# A nanobody against a WGR domain, one trial at a time

An arginine, long, positively charged and able to donate hydrogen bonds, lies in a loop near the end of the WGR domain-containing protein from Candidatus Accumulibacter. This protein was the target for a 117-residue nanobody. All structures and binding effects described here were computed, and none were measured.

Target sequence: MRVRWETSTRYYEVRLMRDLLQDWVLVVSRGGKTSRLGALRTLFVSSEEEGMKMIEALEKVRTRRGYVRVPV

Starting nanobody: QVQLQESGGGLVQPGGSLRLSCAASGSTISSYQLGWYRQAPGKQRELVAAINTGGGTYYADSVKGRFTISRDNAKNTVYLQMNSLKPEDTAVYYCTAFYAVTNRYYWGQGTQVTVSS

The two are predicted to dock like this:
């Protein structure tokens, strides 16, 4: 599952997937849309369901901070 | 299922203004992110403006300062005020609604905007 939010100048994208060891991970990619200096972060989650709950919480925070959801 | 109907398109001179409206039916829009896309002939559809459920707005660089998106949840309607129109703004404009609960986008049929002398 991949989800992306944007402002006019910034992006925030998350991917919920399995890694090579079949563990659930949330891969976060964020930064400025015109910058080469974006950040990448990998978080382990205990299950797909917990990963989905984290994405739901991120959507609430991104919405409050003025991001809009965009198609991926 | 929400259904969307755009109106307010037409022919306008460069520097002119138009206001697009998008009336929603079948659901209330209060829990939807609303937006406007446009597509010119031979070009990809692009996001022009969006307004999230909390009132946060997005504008493409090409329209910042000229276009304003707004929503009226009581009238179940989203608007796009377009000022200082340029020939490059000529396109079919589509209203969109995004419902996060189902992860689904809904689209109107489009309204033509033509900016020409």
């Amino acid at each position: 599952m991949r989800v992306r939010w944007e402002t006019s100048t910034r992006y925030y994208e998350v991917r919920l997937m399995r890694d090579l060891l079949q563990d659930w991970v949330l891969v976060v990619s964020r930064g400025g849309k015109t910058s080469r200096l974006g950040a990448l972060r990998t978080l382990f989650v205990s299950s797909e369901e917990e990963g989905m709950k984290m994405i739901e919480a991120l959507e609430k925070v991104r919405t409050r901070r003025g991001y809009v959801r965009v198609p991926v | 299922q929400v259904q969307l109907q755009e109106s307010g398109g037409g022919l306008v001179q460069p520097g002119g203004s138009l206001r697009l409206s998008c009336a929603a039916s079948g659901s209330t829009i209060s829990s939807y992110q609303l937006g406007w896309y446009r597509q010119a002939p031979g070009k990809q559809r692009e996001l022009v403006a969006a307004i999230n459920t909390g009132g946060g707005t997005y504008y493409a660089d090409s329209v910042k300062g000229r276009f304003t998106i707004s929503r009226d949840n009581a009238k179940n309607t989203v608007y796009l005020q377009m000022n200082s129109l340029k020939p490059e703004d000529t396109a079919v404009y589509y209203c969109t609604a995004f419902y996060a609960v189902t992860n689904r986008y809904y689209w109107g049929q489009g309204t033509q905007v033509t900016v020409s002398s």

Residues are numbered sequentially along each chain, without an antibody numbering scheme. The arginine was target R69, and the starting nanobody met it with Q33 from CDR1 and with F98, N103 and Y105 from CDR3. CDR2 reached from target T63, on a helix, across V68 to the stretch from E6 to S8. A script chose the nanobody mutations and applied each set to the current lead, the best design up to that point.

## The surface around target V68 and R69

Trial 1 made the mutation Y58T in CDR2, where the tyrosine lay against target E6, T7, S8 and V68. Set against the starting design, the variant was predicted to bind less well. It could not be placed reliably on the target, perhaps because a short threonine cannot span the surface that the ring covered.

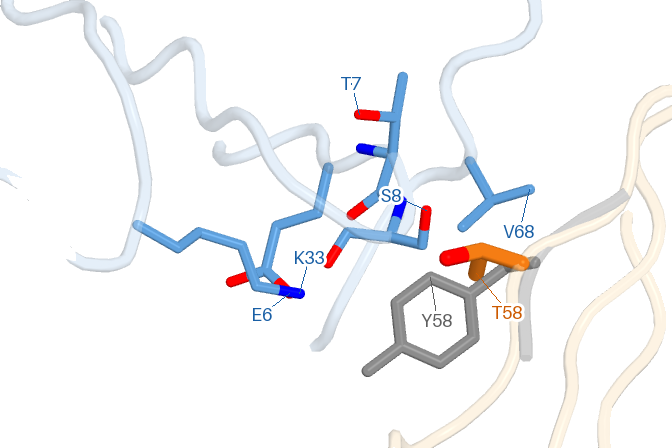
Y58T beside target E6, T7, S8 and V68, with the old side chain gray, the new one orange and target residues blue, as in all close-ups. Only one of the repeated predictions is pictured each time, with dashes for its possible hydrogen bonds; some don't hold up in repeat predictions, and the text doesn't count them.

Trial 2 combined A50G, N52S, F98W and Y105Q. On the target, A50 touched V68, N52 hydrogen-bonded to the backbone of T63 and Y67, F98 leaned on R69, and Y105 bonded to the R69 backbone while covering P71. Together the mutations shifted predicted binding unfavorably. No dependable binding mode emerged, and no single change could be blamed.

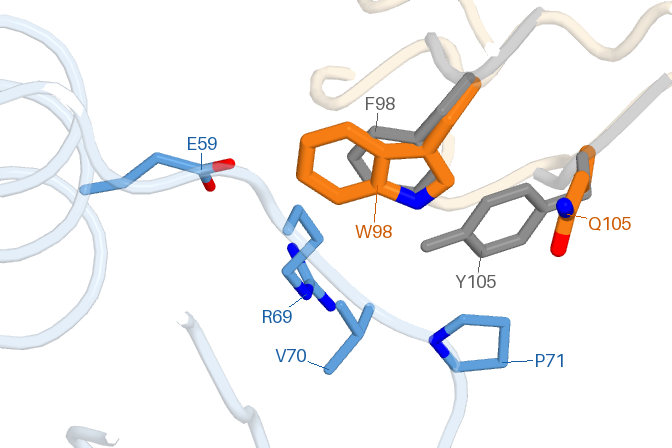
F98W and Y105Q near target E59, R69, V70 and P71, with the variant laid onto the earlier pose.

Trial 3 tested N103K, replacing an asparagine that hydrogen-bonded to target R69. Modelled engagement was comparable to that of the current lead, which was retained. The lysine only grazed target M1, suggesting that the lost bond had contributed little.

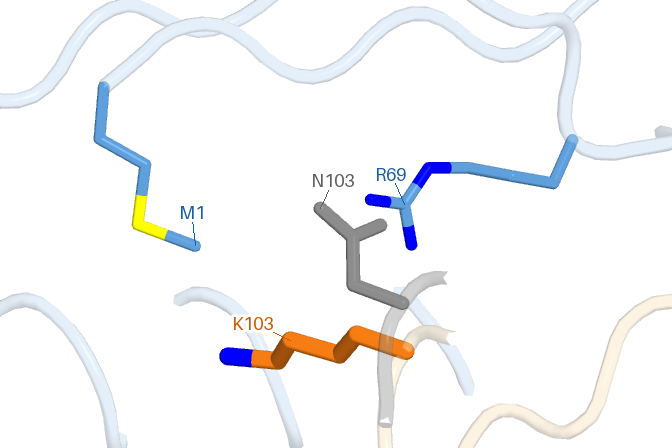
N103K with target M1 and R69.

Trial 4 brought together Q33Y, T57Y and Y58S. Q33 rested on target V68 and R69 and bonded to the R69 backbone, T57 brushed target G66, and Y58 covered target E6 to S8 and V68. The variant's predicted binding was inferior, and its position was uncertain. Losing the ring at 58 may have hurt, as in trial 1, but the other mutations could also have contributed.

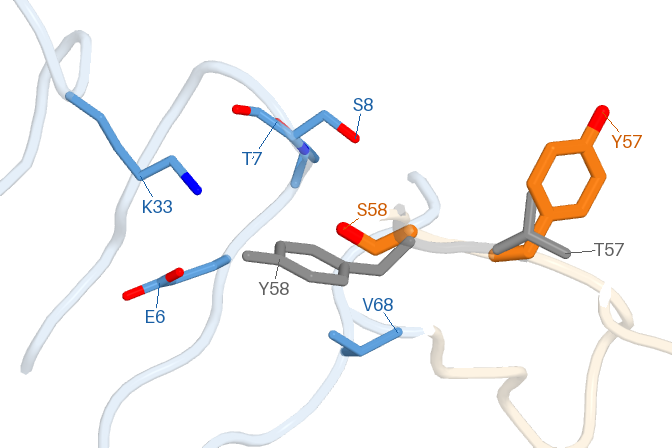
Y58S and T57Y near target E6, T7, S8 and V68, with the variant superimposed on the earlier pose.

## CDR2 beside target G66

Trial 5 introduced G56S at a glycine that made only glancing contact with target G66 and V68. Predicted binding shifted strongly in its favor, and the variant became the current lead. The serine sat against target G66. A target glycine leaves room for a neighbor to approach its backbone, and serine probably filled that room while making CDR2 less flexible.

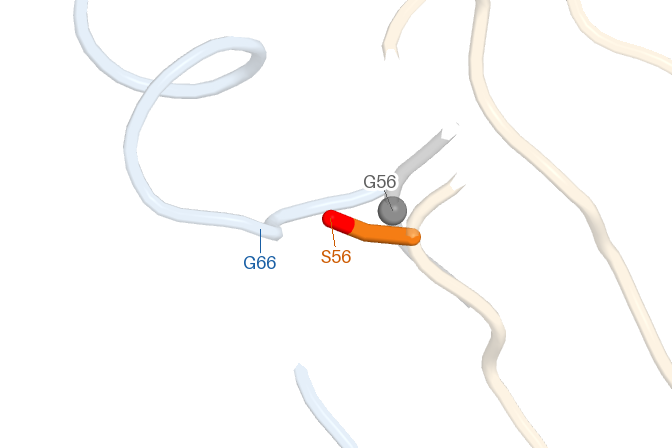
G56S next to target G66.

Trial 6 applied Q33Y, N52I, S56G and F98N. Q33 and N52 held hydrogen bonds to the target backbone, S56 touched target G66, and F98 lay along target R69. Computed engagement was greatly reduced, with no trustworthy pose. Reversing G56S probably explained some of this, and isoleucine could not have supplied the side-chain bonds of N52.

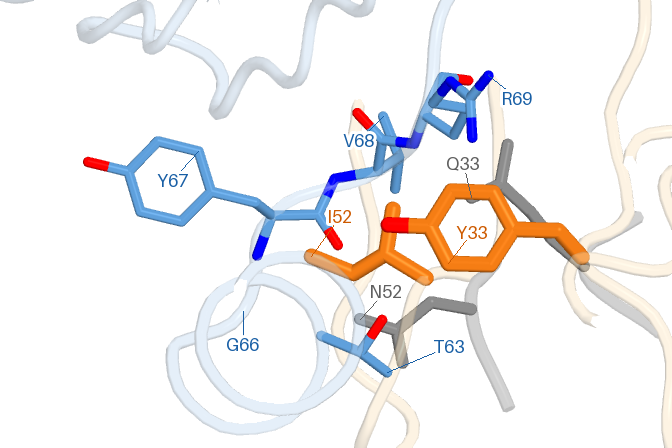
Q33Y and N52I near target T63 and G66 to R69, with the variant placed on the earlier pose.

## Nanobody position 98 and target R69

Trial 7 tried F98Y, adding a hydroxyl to the ring that lay against target R69. Compared with the current lead, the variant was expected to bind more weakly. The tyrosine kept the contact and added a hydrogen bond to R69, so the contacts did not explain the decline. A hydroxyl must shed water to enter an interface, and this bond may not have repaid the cost.

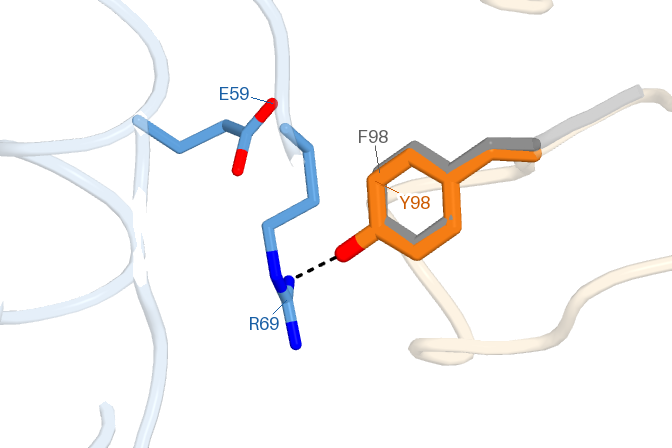
F98Y with target E59 and R69.

Trial 8 replaced the same phenylalanine on target R69 through F98I. This moved predicted binding sharply downward. Isoleucine still touched R69, but CDR3 contacts changed: V101 met target E56, the T102 backbone bonded to R69, and A100 left target E59. A flat aromatic face probably suits arginine's charged group better than a branched aliphatic chain does.

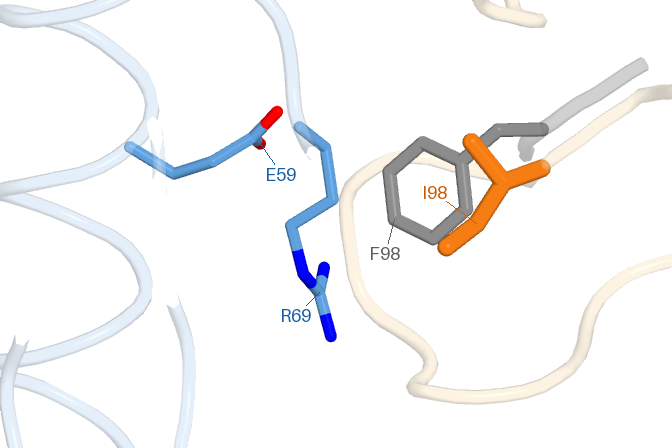
F98I with target E59 and R69.

Trial 9 combined T53S, Y58W, F98Y and Y105W. In the current lead, T53 skimmed target T63, Y58 touched target T7, S8 and V68, F98 met target R69, and Y105 covered target P71. Modelled engagement improved, and all four mutations were carried forward.

S53 remained marginal, while W58 hydrogen-bonded to target E6 and lay across E6, V68 and V70. Tryptophan offers both a ring NH for a carboxylate and a broad face for valines. W105 rested on target R69, and Y98 now bonded to both target E59 and R69. No mutation could take sole credit, but the contrast with trial 7 suggested that tyrosine's value depended on its surroundings.

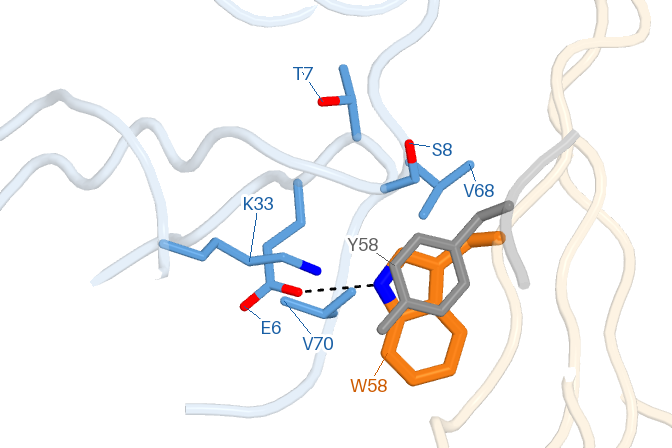
Y58W among target E6, T7, S8, V68 and V70.

Trial 10 tested A50P, N52H, Y98R and N103R. A50 touched target V68, N52 bonded to the target backbone, Y98 bridged target E59 and R69, and N103 bonded to R69. The variant's predicted binding was far inferior, and no clear placement was found. The added arginines may have repelled R69, although proline or histidine could equally have disturbed CDR2.

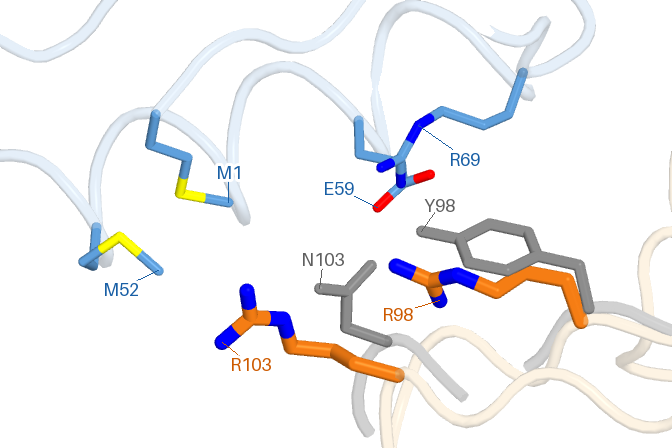
Y98R and N103R near target M1, M52, E59 and R69, with the variant laid onto the earlier pose.

## Along the target helix at E59 and T63

Trial 11 made A100G, removing a methyl group that pressed against target E59. The change shifted predicted binding favorably and joined the current lead. Glycine made only faint contact with E59, so added contact was not the explanation. It may have relieved crowding or let CDR3 bend more comfortably.

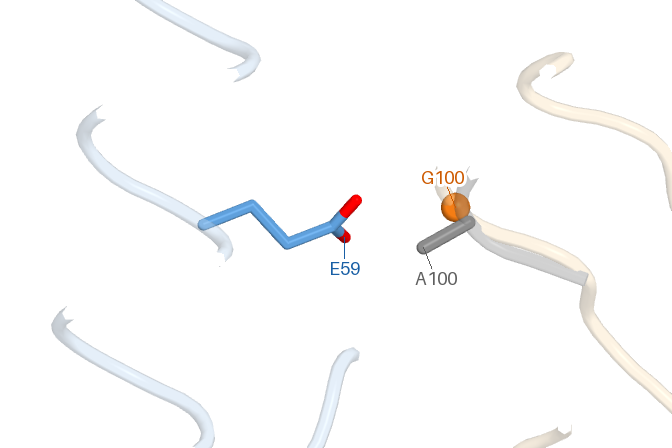
A100G beside target E59.

Trial 12 introduced S53W at a serine that scarcely reached target T63. Computed engagement fell far below that of the current lead. The tryptophan did make firmer contact with T63, but its bulk may have strained the fit of CDR2 against the helix.

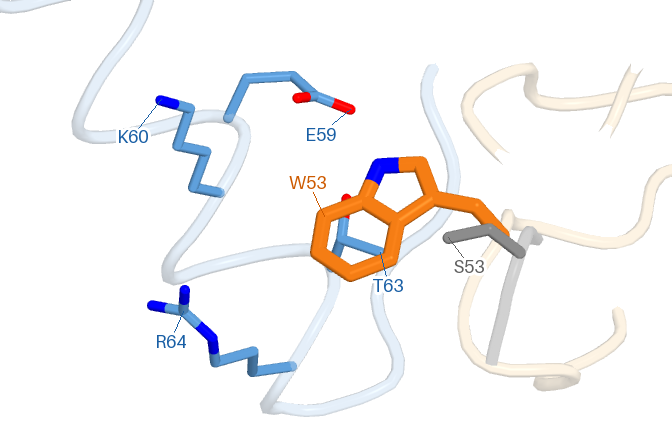
S53W with target E59, K60, T63 and R64.

Trial 13 combined Q33W, A50W, N52L and Y98W. Q33 and A50 touched target V68, Q33 and N52 bonded to the target backbone, and Y98 linked target E59 and R69. The variant was predicted to bind much less well and had no reliable pose. So much added bulk probably overfilled the interface, and leucine could not replace the asparagine's bonds.

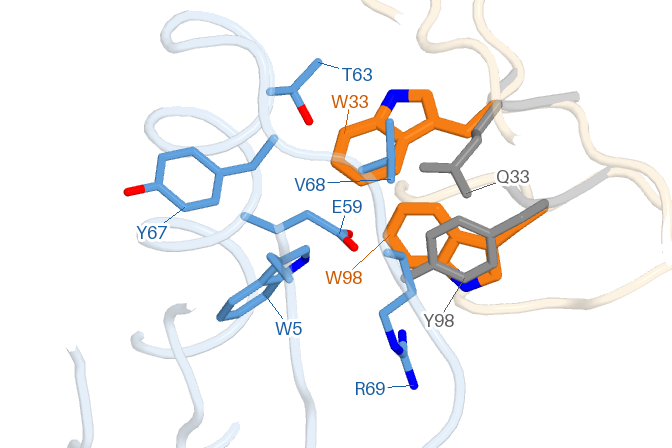
Q33W and Y98W near target E59, T63, Y67, V68 and R69, with the variant superimposed on the earlier pose.

Trial 14 isolated Y98W, again replacing the tyrosine bonded to target E59 and R69. Even alone, it caused a large unfavorable shift in predicted binding. Tryptophan bonded to E59 and touched R69 but no longer bonded to it. V101 gained contact with target I55, E56 and E59, while W58 lost its packing against target E6 and W105 left R69. The larger ring seemed to unsettle the wider fit.

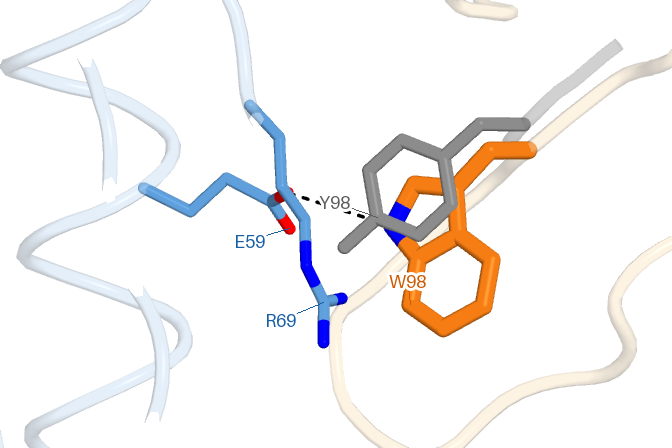
Y98W with target E59 and R69.

## Nanobody position 58 and the CDR3 tip

Trial 15 tested W58H, where tryptophan bonded to target E6 and covered target V68 and V70. Modelled engagement was greatly reduced. Histidine bonded to the target T7 backbone and touched T7 and V68. Framework Y37 gained target P71, but L47 lost target V70 and P71, and Y98 lost its bond to target E59. The smaller ring apparently could not hold the same arrangement.

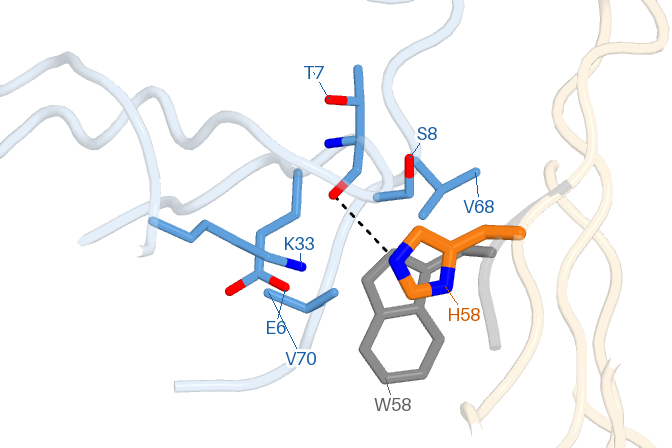
W58H among target E6, T7, S8, V68 and V70.

Trial 16 applied T57A, V101I and R104P. Neither T57 nor R104 had a persistent target contact, and V101 only brushed target E56. The variant's predicted binding was superior, and it became the current lead. I101 nestled against target V3, M52, I55 and E56, a largely hydrophobic patch, while N103 lost its bond to target R69. A57 and P104 made no lasting contact, though proline may have helped shape CDR3.

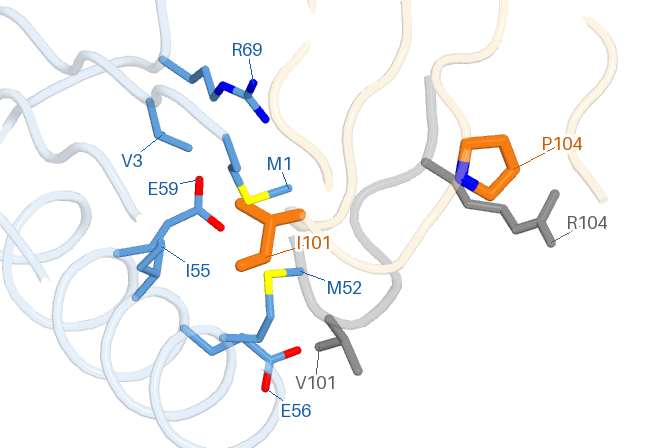
V101I and R104P near target V3, M52, I55, E56 and R69, with the old nanobody laid onto the new pose.

Trial 17 combined S56Y, W58N, I101N and T102N. S56 touched target G66, W58 spanned target E6, V68 and V70, I101 occupied the hydrophobic patch, and T102 bonded to target E56. The mutations drove predicted binding steeply down.

Y56 still touched target G66, and new hydrogen bonds joined N58 to the target S8 backbone, the N101 backbone to target E59, and N102 to target R69. However, N101 gave up target V3, M52 and I55, and both N58 and L47 missed target V70. The polar gains probably could not offset the lost hydrophobic contact.

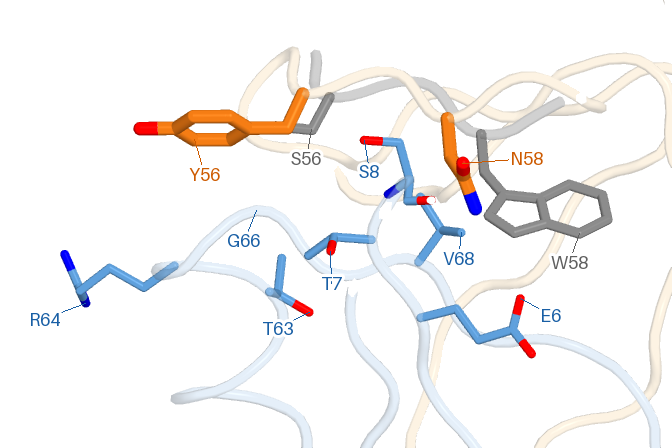
W58N and S56Y with target E6, T7, S8, G66 and V68.

Trial 18 made I101V, shortening the side chain that lay against target V3, M52, I55 and E56. Computed engagement was about the same, so the current lead kept isoleucine. Valine reached the same patch and formed a backbone hydrogen bond to target E59, while T102 gained packing against target E56. The benefit in trial 16 therefore probably owed more to T57A, R104P or both than to isoleucine's extra carbon.

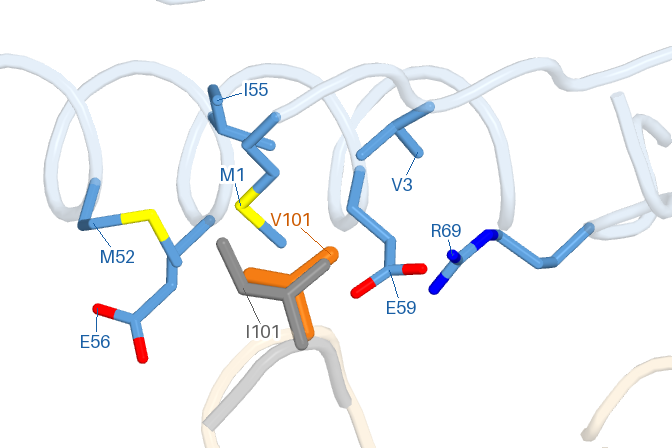
I101V with target V3, M52, I55, E56 and E59.

## The complete interface

The best design overall came from trial 16 and carried T53S, G56S, T57A, Y58W, F98Y, A100G, V101I, R104P and Y105W. It was predicted to bind far better than the starting nanobody, and its interface was modelled with confidence.

Final nanobody: QVQLQESGGGLVQPGGSLRLSCAASGSTISSYQLGWYRQAPGKQRELVAAINSGGSAWYADSVKGRFTISRDNAKNTVYLQMNSLKPEDTAVYYCTAYYGITNPWYWGQGTQVTVSS

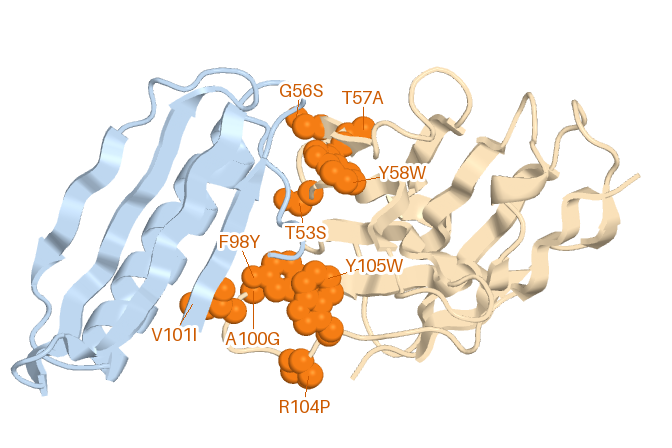
The whole final complex, with the target pale blue, the nanobody pale orange and side chains that differ from the start shown as orange spheres.

The predictions favored aromatic side chains around target V68 and R69. Nanobody position 58 needed a large ring, with tryptophan reaching target E6, V68 and V70. Position 98 suited phenylalanine early on, and tyrosine once it could bridge target E59 and R69, with W105 also against the arginine. Q33 and N52 bonded to the target backbone and A50 fitted against V68. Every variant that changed them fared worse in the predictions, although none was tested alone.

Around this core, the models favored serine at nanobody position 56, glycine at 100, a small residue at 53, and isoleucine or valine at 101 for the patch of target V3, M52 and I55. They disfavored smaller side chains at 58, isoleucine or tryptophan at 98, tryptophan at 53, and combinations that traded hydrophobic contact for scattered hydrogen bonds.